A phenylalanine juts from one helix of the target, a STAS/SEC14 domain-containing protein from the Bacteroidota/Chlorobiota group. The starting design, an 81-residue minibinder, surrounds that ring with side chains from two helices. Every structure and binding outcome here is computed, and none has been tested by experiment.

Target sequence: MKYRINFQISGDFLKVELSGNYPLDKFKEISGDIDKVIDENGISKVLVDLRSFEGRFGVFDGITHIENFREESKLLQFAILDMPMNKEKNDFFENASFNRGYKVLFFYSEIEAKKWLGVENAGEFERVLEKEY

Starting binder: DLREEARRRIRERYRQMYELMEEAHEEKEEIINEPGATEEEIEEAEEKFEEIDFEFLEQFIRFIKRVKREARRKEREEEER

A model of the two together, with the target as the first chain:
């Protein structure tokens, strides 16, 4: 098993949990699946939990991904939950995203991520999709 | 203002570095996609690019820290004026 993705929704809040080992050539497909769930459910706030996920972009691949964000995503907030050892590169991606007008921040505490999204009191979650890639 | 100027400087540096990285990436791709490329030549090209990628990250992070530090210093000086 290479990686698994789990989508859970509460109102306009989407929690995406990634686990396993990420093959970089699949990132376009993962982004497309996230975009589809966002569009189908009227999502405006996204938490992506990478804490159990092992793969990460290099600088060029990360920038290339940011350059390919769709314009509609500028209306959304993305909180990315990660491990502290990735902070230096995450700070770079955070700045790159904000310089292009996207609201992307990295967090190392789920509580702080949910506070920024304004969803610390989110109700019951409905699981929408679980997928292995 | 000073924070907006800092953001503009960071965006300009990001664009400059991305253009250089794009050129280096294209050079790597030319090598690895050559019909006669050996496994050794492909590995060498990939390793060279990974080193360039890491060096750009270090330089960019250092630049961001410097720009942010300068902006905060100027704000303090204006407040003490």
């Amino acid at each position: 098993m290479k990686y698994r993705i789990n989508f859970q929704i509460s109102g306009d809040f989407l929690k995406v949990e990634l686990s396993g080992n990420y093959p970089l050539d699949k990132f376009k497909e993962i982004s497309g699946d996230i975009d589809k769930v966002i569009d189908e459910n009227g999502i405006s706030k996204v938490l992506v939990d990478l804490r159990s996920f092992e793969g990460r972009f290099g600088v060029f691949d990360g920038i290339t991904h940011i350059e390919n964000f769709r314009e509609e995503s500028k209306l959304l907030q993305f909180a990315i939950l990660d491990m502290p050892m990735n902070k230096e590169k995450n700070d770079f991606f955070e700045n790159a995203s904000f310089n292009r007008g996207y609201k992307v921040l990295f967090f190392y505490s789920e509580i702080e991520a949910k506070k920024w999204l304004g969803v610390e009191n989110a109700g019951e979650f409905e699981r929408v999709l679980e997928k292995e890639y | 203002d000073l924070r907006e100027e800092a953001r503009r400087r960071i965006r300009e540096r990001y664009r400059q570095m991305y253009e250089l990285m794009e050129e280096a990436h294209e050079e790597k791709e030319e090598i690895i996609n050559e019909p006669g490329a050996t496994e050794e030549e492909i590995e060498e090209a990939e390793e060279k690019f990974e080193e360039i990628d890491f060096e750009f990250l270090e330089q960019f992070i250092r630049f961001i820290k410097r720009v942010k530090r300068e902006a905060r210093r100027k704000e303090r000086e204006e407040e003490e004026r």

The ring is target F60. Changes always refer to binder residues, and each candidate is built from the running best and compared with it.

## Candidate 1

What do R11Q and Y18M, both in helix 1, do to the starting design?

Result: Predicted binding is about the same, and neither is kept. Q11 gives up arginine's contact with target N99. M18 still meets target I63, but loses tyrosine's contacts with F60 and E67 and its hydrogen bond to T64. Those interactions appear dispensable.

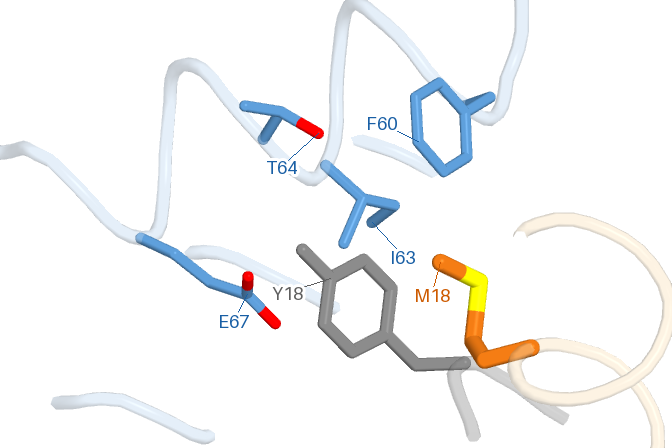
Y18M beside target F60, I63, T64 and E67, with the old side chain gray, the new one orange and target residues blue. Here and below, any dashes link polar atoms that lie close in one sampled model; only those that persist from model to model count as bonds in the text.

## Candidate 2

What if Y18M is paired with I64A in helix 2?

Result: The predicted effect is neutral, so the starting design stays. M18 again retains only target I63, while the shorter A64 loses a marginal contact with target N95.

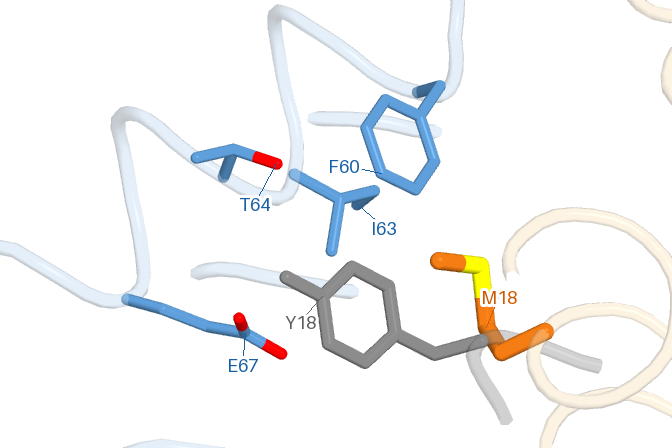
Y18M with target F60, I63, T64 and E67.

## Candidate 3

How does L57M, in helix 2, fare alone?

Result: It performs on a par in silico and is set aside. Methionine, hydrophobic like leucine but unbranched, keeps the contacts with target V59 and K89 and loses F92.

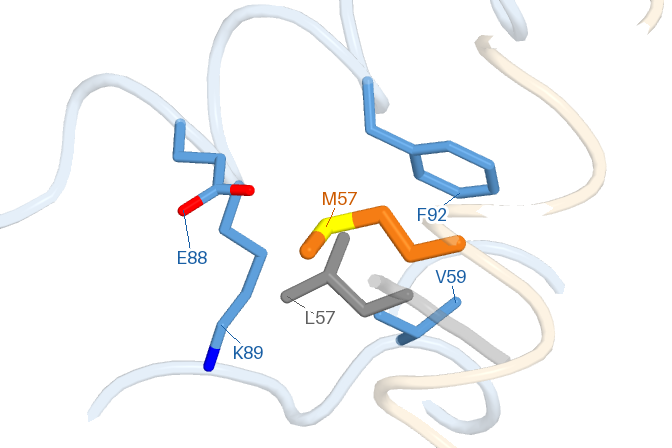
L57M with target V59, E88, K89 and F92.

## Candidate 4

What follows from I61N, one turn further along helix 2?

Result: A predicted gain makes this the running best. Isoleucine merely rests against target E88, whereas asparagine hydrogen-bonds to its backbone. A small amide probably suits this polar spot better. Binder R7 also picks up target F98.

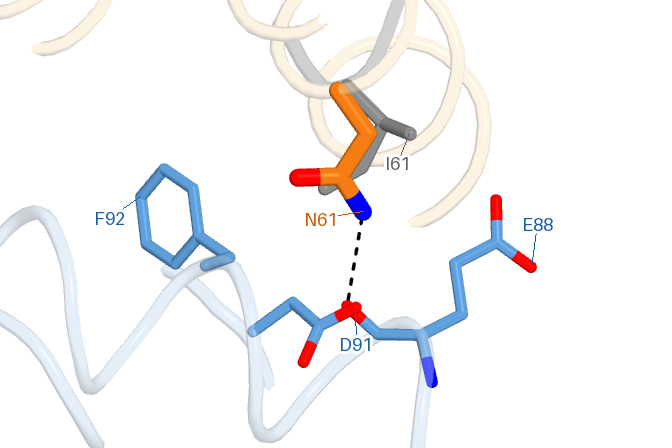
I61N with target E88, D91 and F92.

## Candidate 5

How do E58L and N61K in helix 2 affect the design?

Result: Predicted binding is weaker, and both are dropped. Position 58 grazes target E88 either way. K61 forms a salt bridge with E88 but gives up the backbone hydrogen bond. That may be a poor trade, though E58L could share the blame.

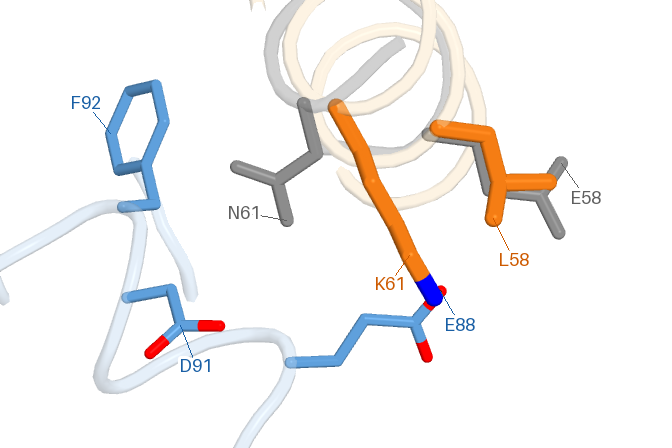
N61K and E58L with target E88, D91 and F92.

## Candidate 6

What happens with D53G, F56A and F60I, all in helix 2?

Result: The predicted loss is large, and the running best stands. No reliable binding pose emerges. Previously, binder D53 hydrogen-bonded to the backbone of target V59 and F60, binder F56 lay against V59 and F92, and binder F60 also met F92. Removing a polar anchor and two rings together probably strips away too much.

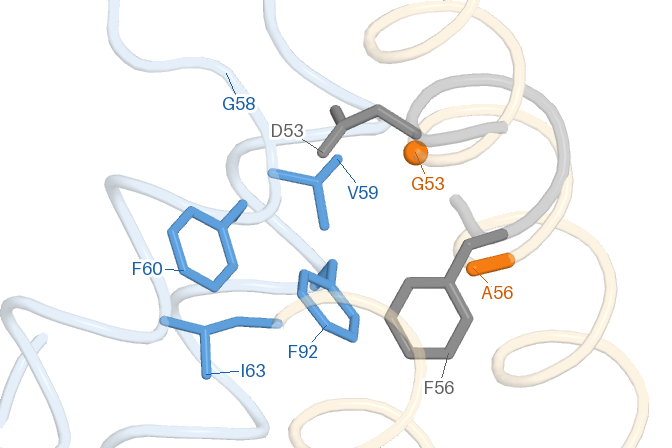
D53G and F56A with target G58, V59, F60, I63 and F92.

## Candidate 7

What comes of combining M21V in helix 1 with L57M and F60Y in helix 2?

Result: This candidate outperforms the running best in silico and replaces it. V21 preserves the contacts with target V59 and F60, and M57 adds target E88 to leucine's V59, K89 and F92. Y60 keeps its ring against target F92 while gaining hydrogen bonds to N95 and N99. Elsewhere, binder Y14 bonds to target R100, though Y18 and E22 leave target F60.

The new hydroxyl is an appealing explanation, since L57M alone was neutral, but F60Y is never tested separately.

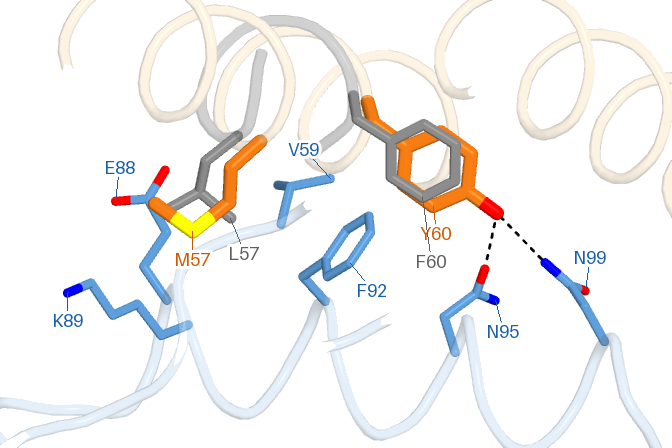
L57M and F60Y with target V59, E88, K89, F92, N95 and N99.

## Candidate 8

Does E58G in helix 2 alter the picture?

Result: Predicted binding is essentially unchanged, and E58 stays. Glycine removes a negative charge near target E88, and binder M57 gains target G58. Either the repulsion matters little, or glycine's poor helix propensity offsets the relief.

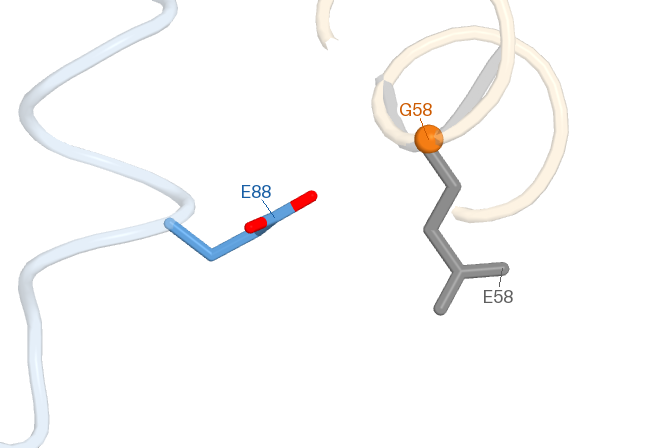
E58G with target E88.

## Candidate 9

How does the design respond to Y18H in helix 1, plus F56M and Y60P in helix 2?

Result: The trio is predicted to diminish binding sharply and is discarded. The binder has no dependable placement. Y18 had contacted target I63 and E67, F56 had no lasting partner, and Y60 had engaged target F92, N95 and N99. Proline is a natural suspect, as it removes both ring and hydroxyl and disrupts helices, but its effect is not isolated.

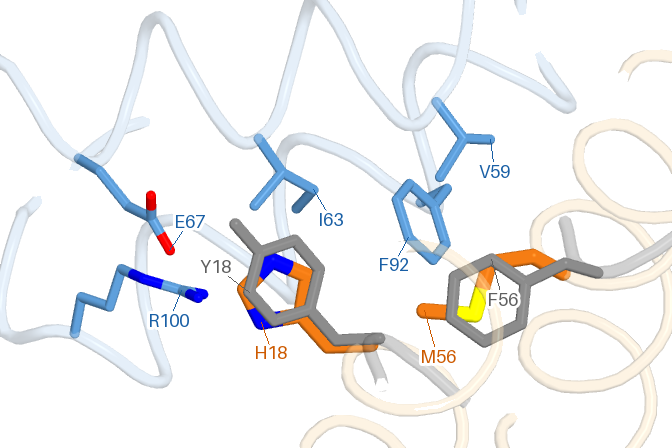
Y18H and F56M with target V59, I63, E67, F92 and R100.

## Candidate 10

What is the effect of M57E with I64Y in helix 2?

Result: The predicted effect is strongly negative, so neither is kept. No convincing complex forms. Glutamate would put a charge where methionine lay against hydrophobic target V59 and F92, close to acidic E88. Tyrosine might also crowd target N95, which I64 only brushed.

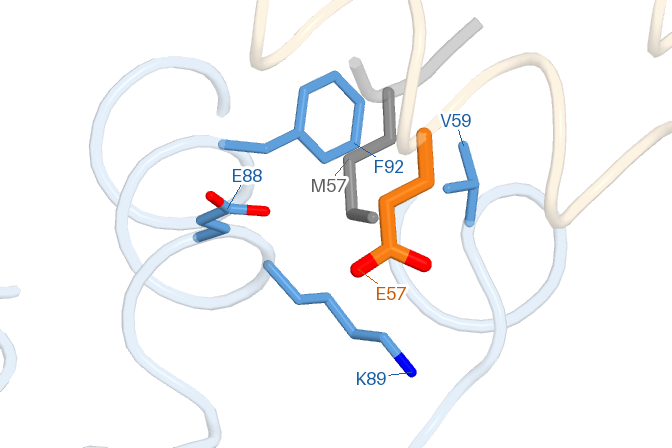
M57E with target V59, E88, K89 and F92.

## Candidate 11

Where do F49L and E58F, both in helix 2, leave the design?

Result: It underperforms badly in silico, and the running best holds. F58 settles against target E88, but L49 no longer reaches target F60, and binder D53 loses its hydrogen bond to that residue's backbone. A loosened hold around target F60 is a plausible cause.

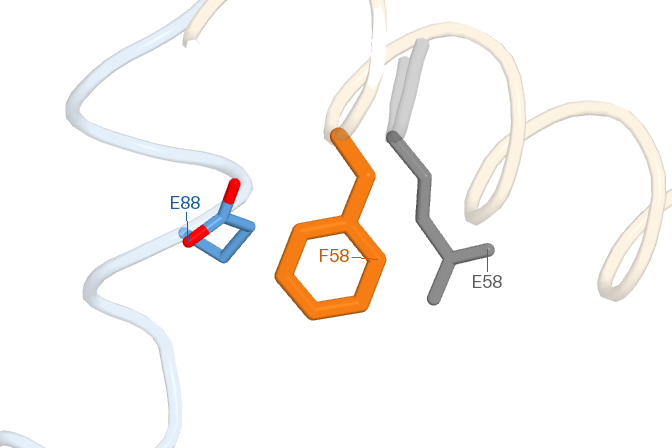
E58F with target E88.

## Candidate 12

What about H25F in helix 1 with F56G in helix 2?

Result: Predicted binding is much weaker, and the pair is rejected. F25 meets target F60 as histidine did, and position 56 has no persistent target contact before or after. However, binder V21 loses target V59 and Y60 loses N95. Glycine may destabilize helix 2, or the larger ring at 25 may shift the fit.

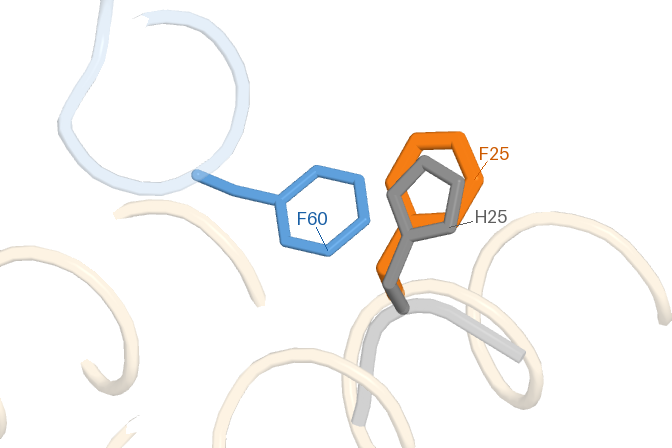
H25F with target F60.

## Candidate 13

How do Y18E in helix 1 and E34R in the binder's loop fare?

Result: They bring a large predicted gain and give a new running best. E18 keeps the contact with target I63, but trades a hydrogen bond to E67 for a like-charge approach. Position 34 stays clear of the target. Binder E22 regains target F60, F54 meets E88, and Y14 loses its bond to R100. These contacts do not readily explain the gain.

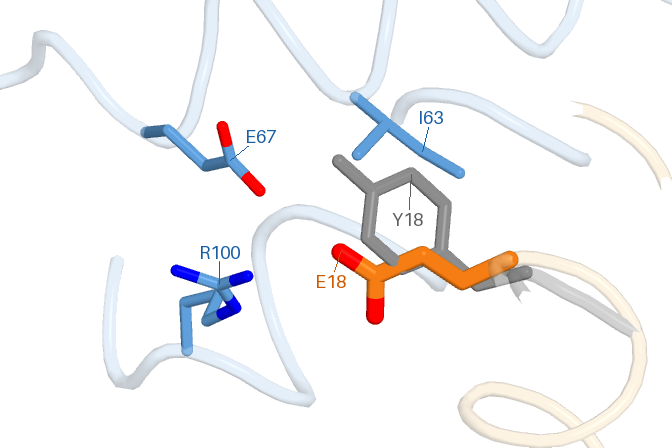
Y18E with target I63, E67 and R100.

## Candidate 14

What does E18M in helix 1 do on its own?

Result: The predicted effect is negative, so E18 remains. Methionine keeps target I63 and removes the like-charge pairing with E67, yet binder F54 loses target E88 and N61 loses its hydrogen bond there. Glutamate itself therefore seems useful, perhaps because of the positive target R100 nearby.

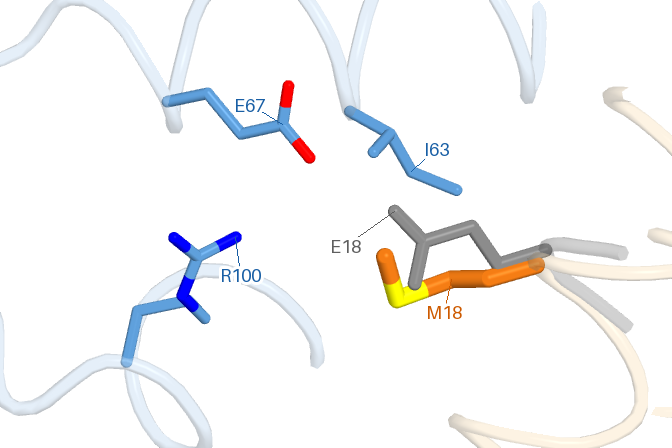
E18M with target I63, E67 and R100.

## Candidate 15

What happens when helix 2 takes F56Y and M57L?

Result: The candidate underperforms in silico and is not adopted. Y56 loses a faint contact with target V59. L57 holds target V59, K89 and F92 but misses G58 and E88, and a new salt bridge from binder K65 to E88 does not rescue the design. Methionine's reach may help here, although the earlier swap was neutral and F56Y could be responsible.

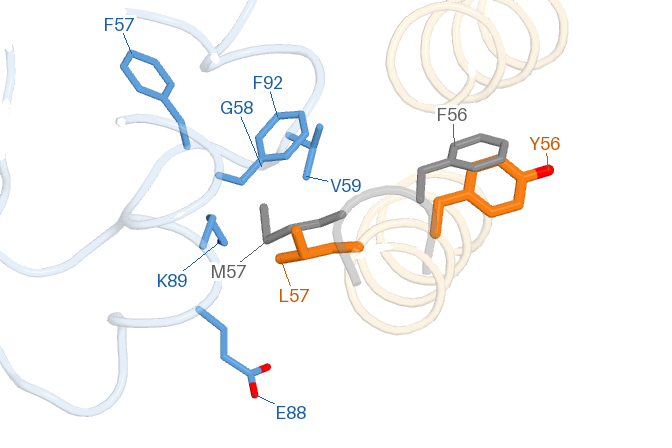
M57L and F56Y with target F57, G58, V59, E88, K89 and F92.

## Candidate 16

How do F54A and I64V in helix 2 compare?

Result: The pair is predicted to boost binding and becomes the running best. A54 gives up the contact with target E88, while V64 still meets N95. Binder R7 reaches target F98, and R11 and Y14 reach N99, although N61 loses a hydrogen bond to E88. Smaller side chains may let helix 1 settle closer.

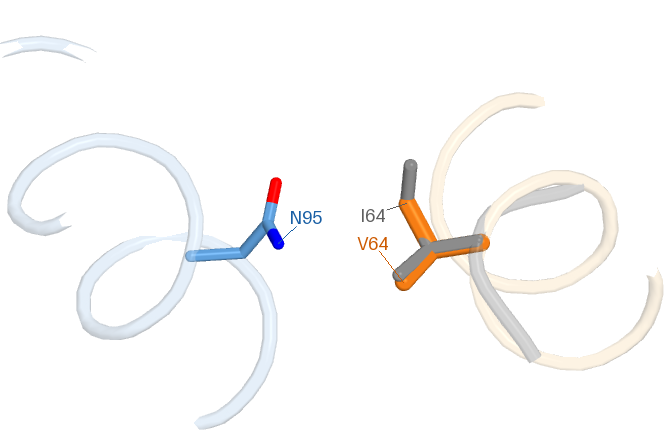
I64V with target N95.

## Candidate 17

What follows from H25F in helix 1 with M57K in helix 2?

Result: The predicted loss is large, and both are dropped. The binder adopts a different pose, with F25 off target F60 and K57 away from the whole patch methionine covered. As with glutamate, a charge at 57 probably suits target V59 and F92 poorly, though H25F also appeared in an earlier large loss.

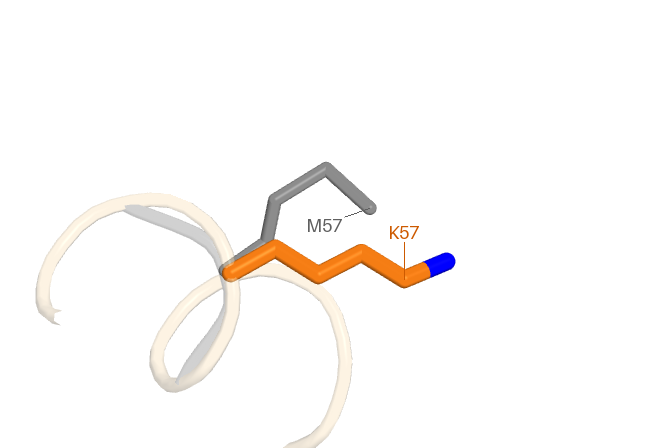
M57K, with the old binder laid onto the new pose and no target residue close enough to draw.

## What this target wants

Candidate 16 is the overall best, with a confidently modelled interface and far stronger predicted binding than the start. It carries Y18E, M21V, E34R, F54A, L57M, F60Y, I61N and I64V.

Final binder: DLREEARRRIRERYRQMEELVEEAHEEKEEIINRPGATEEEIEEAEEKFEEIDAEFMEQYNRFVKRVKREARRKEREEEER

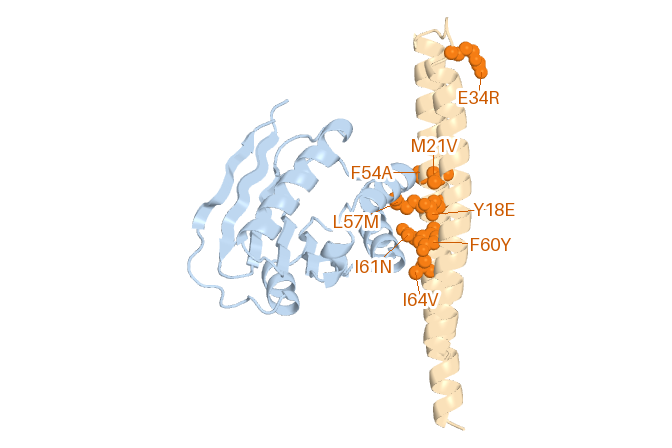
The final complex, with the target pale blue, the binder pale orange and side chains that differ from the start as orange spheres.

The predictions favor a largely hydrophobic cover over target V59, F60 and F92, supplied by binder M17, V21, F49 and M57, with H25 beside the F60 ring. Around it they favor well-placed polar groups: aspartate at 53 for the backbone of target V59 and F60, asparagine at 61 for the backbone of E88, and tyrosine at 60 for N95 and N99. Glutamate is preferred at 18, where the final model shows a salt bridge to target R100. Binder R7, R11 and Y14 extend the interface to target F98 and N99, and small side chains suffice at 54 and 64.

The predictions argue against a charge at 57, lysine at 61, phenylalanine at 25, proline at 60, and replacing F49, D53 or F56. Each of these warnings rests on combined changes, so the individual causes remain uncertain.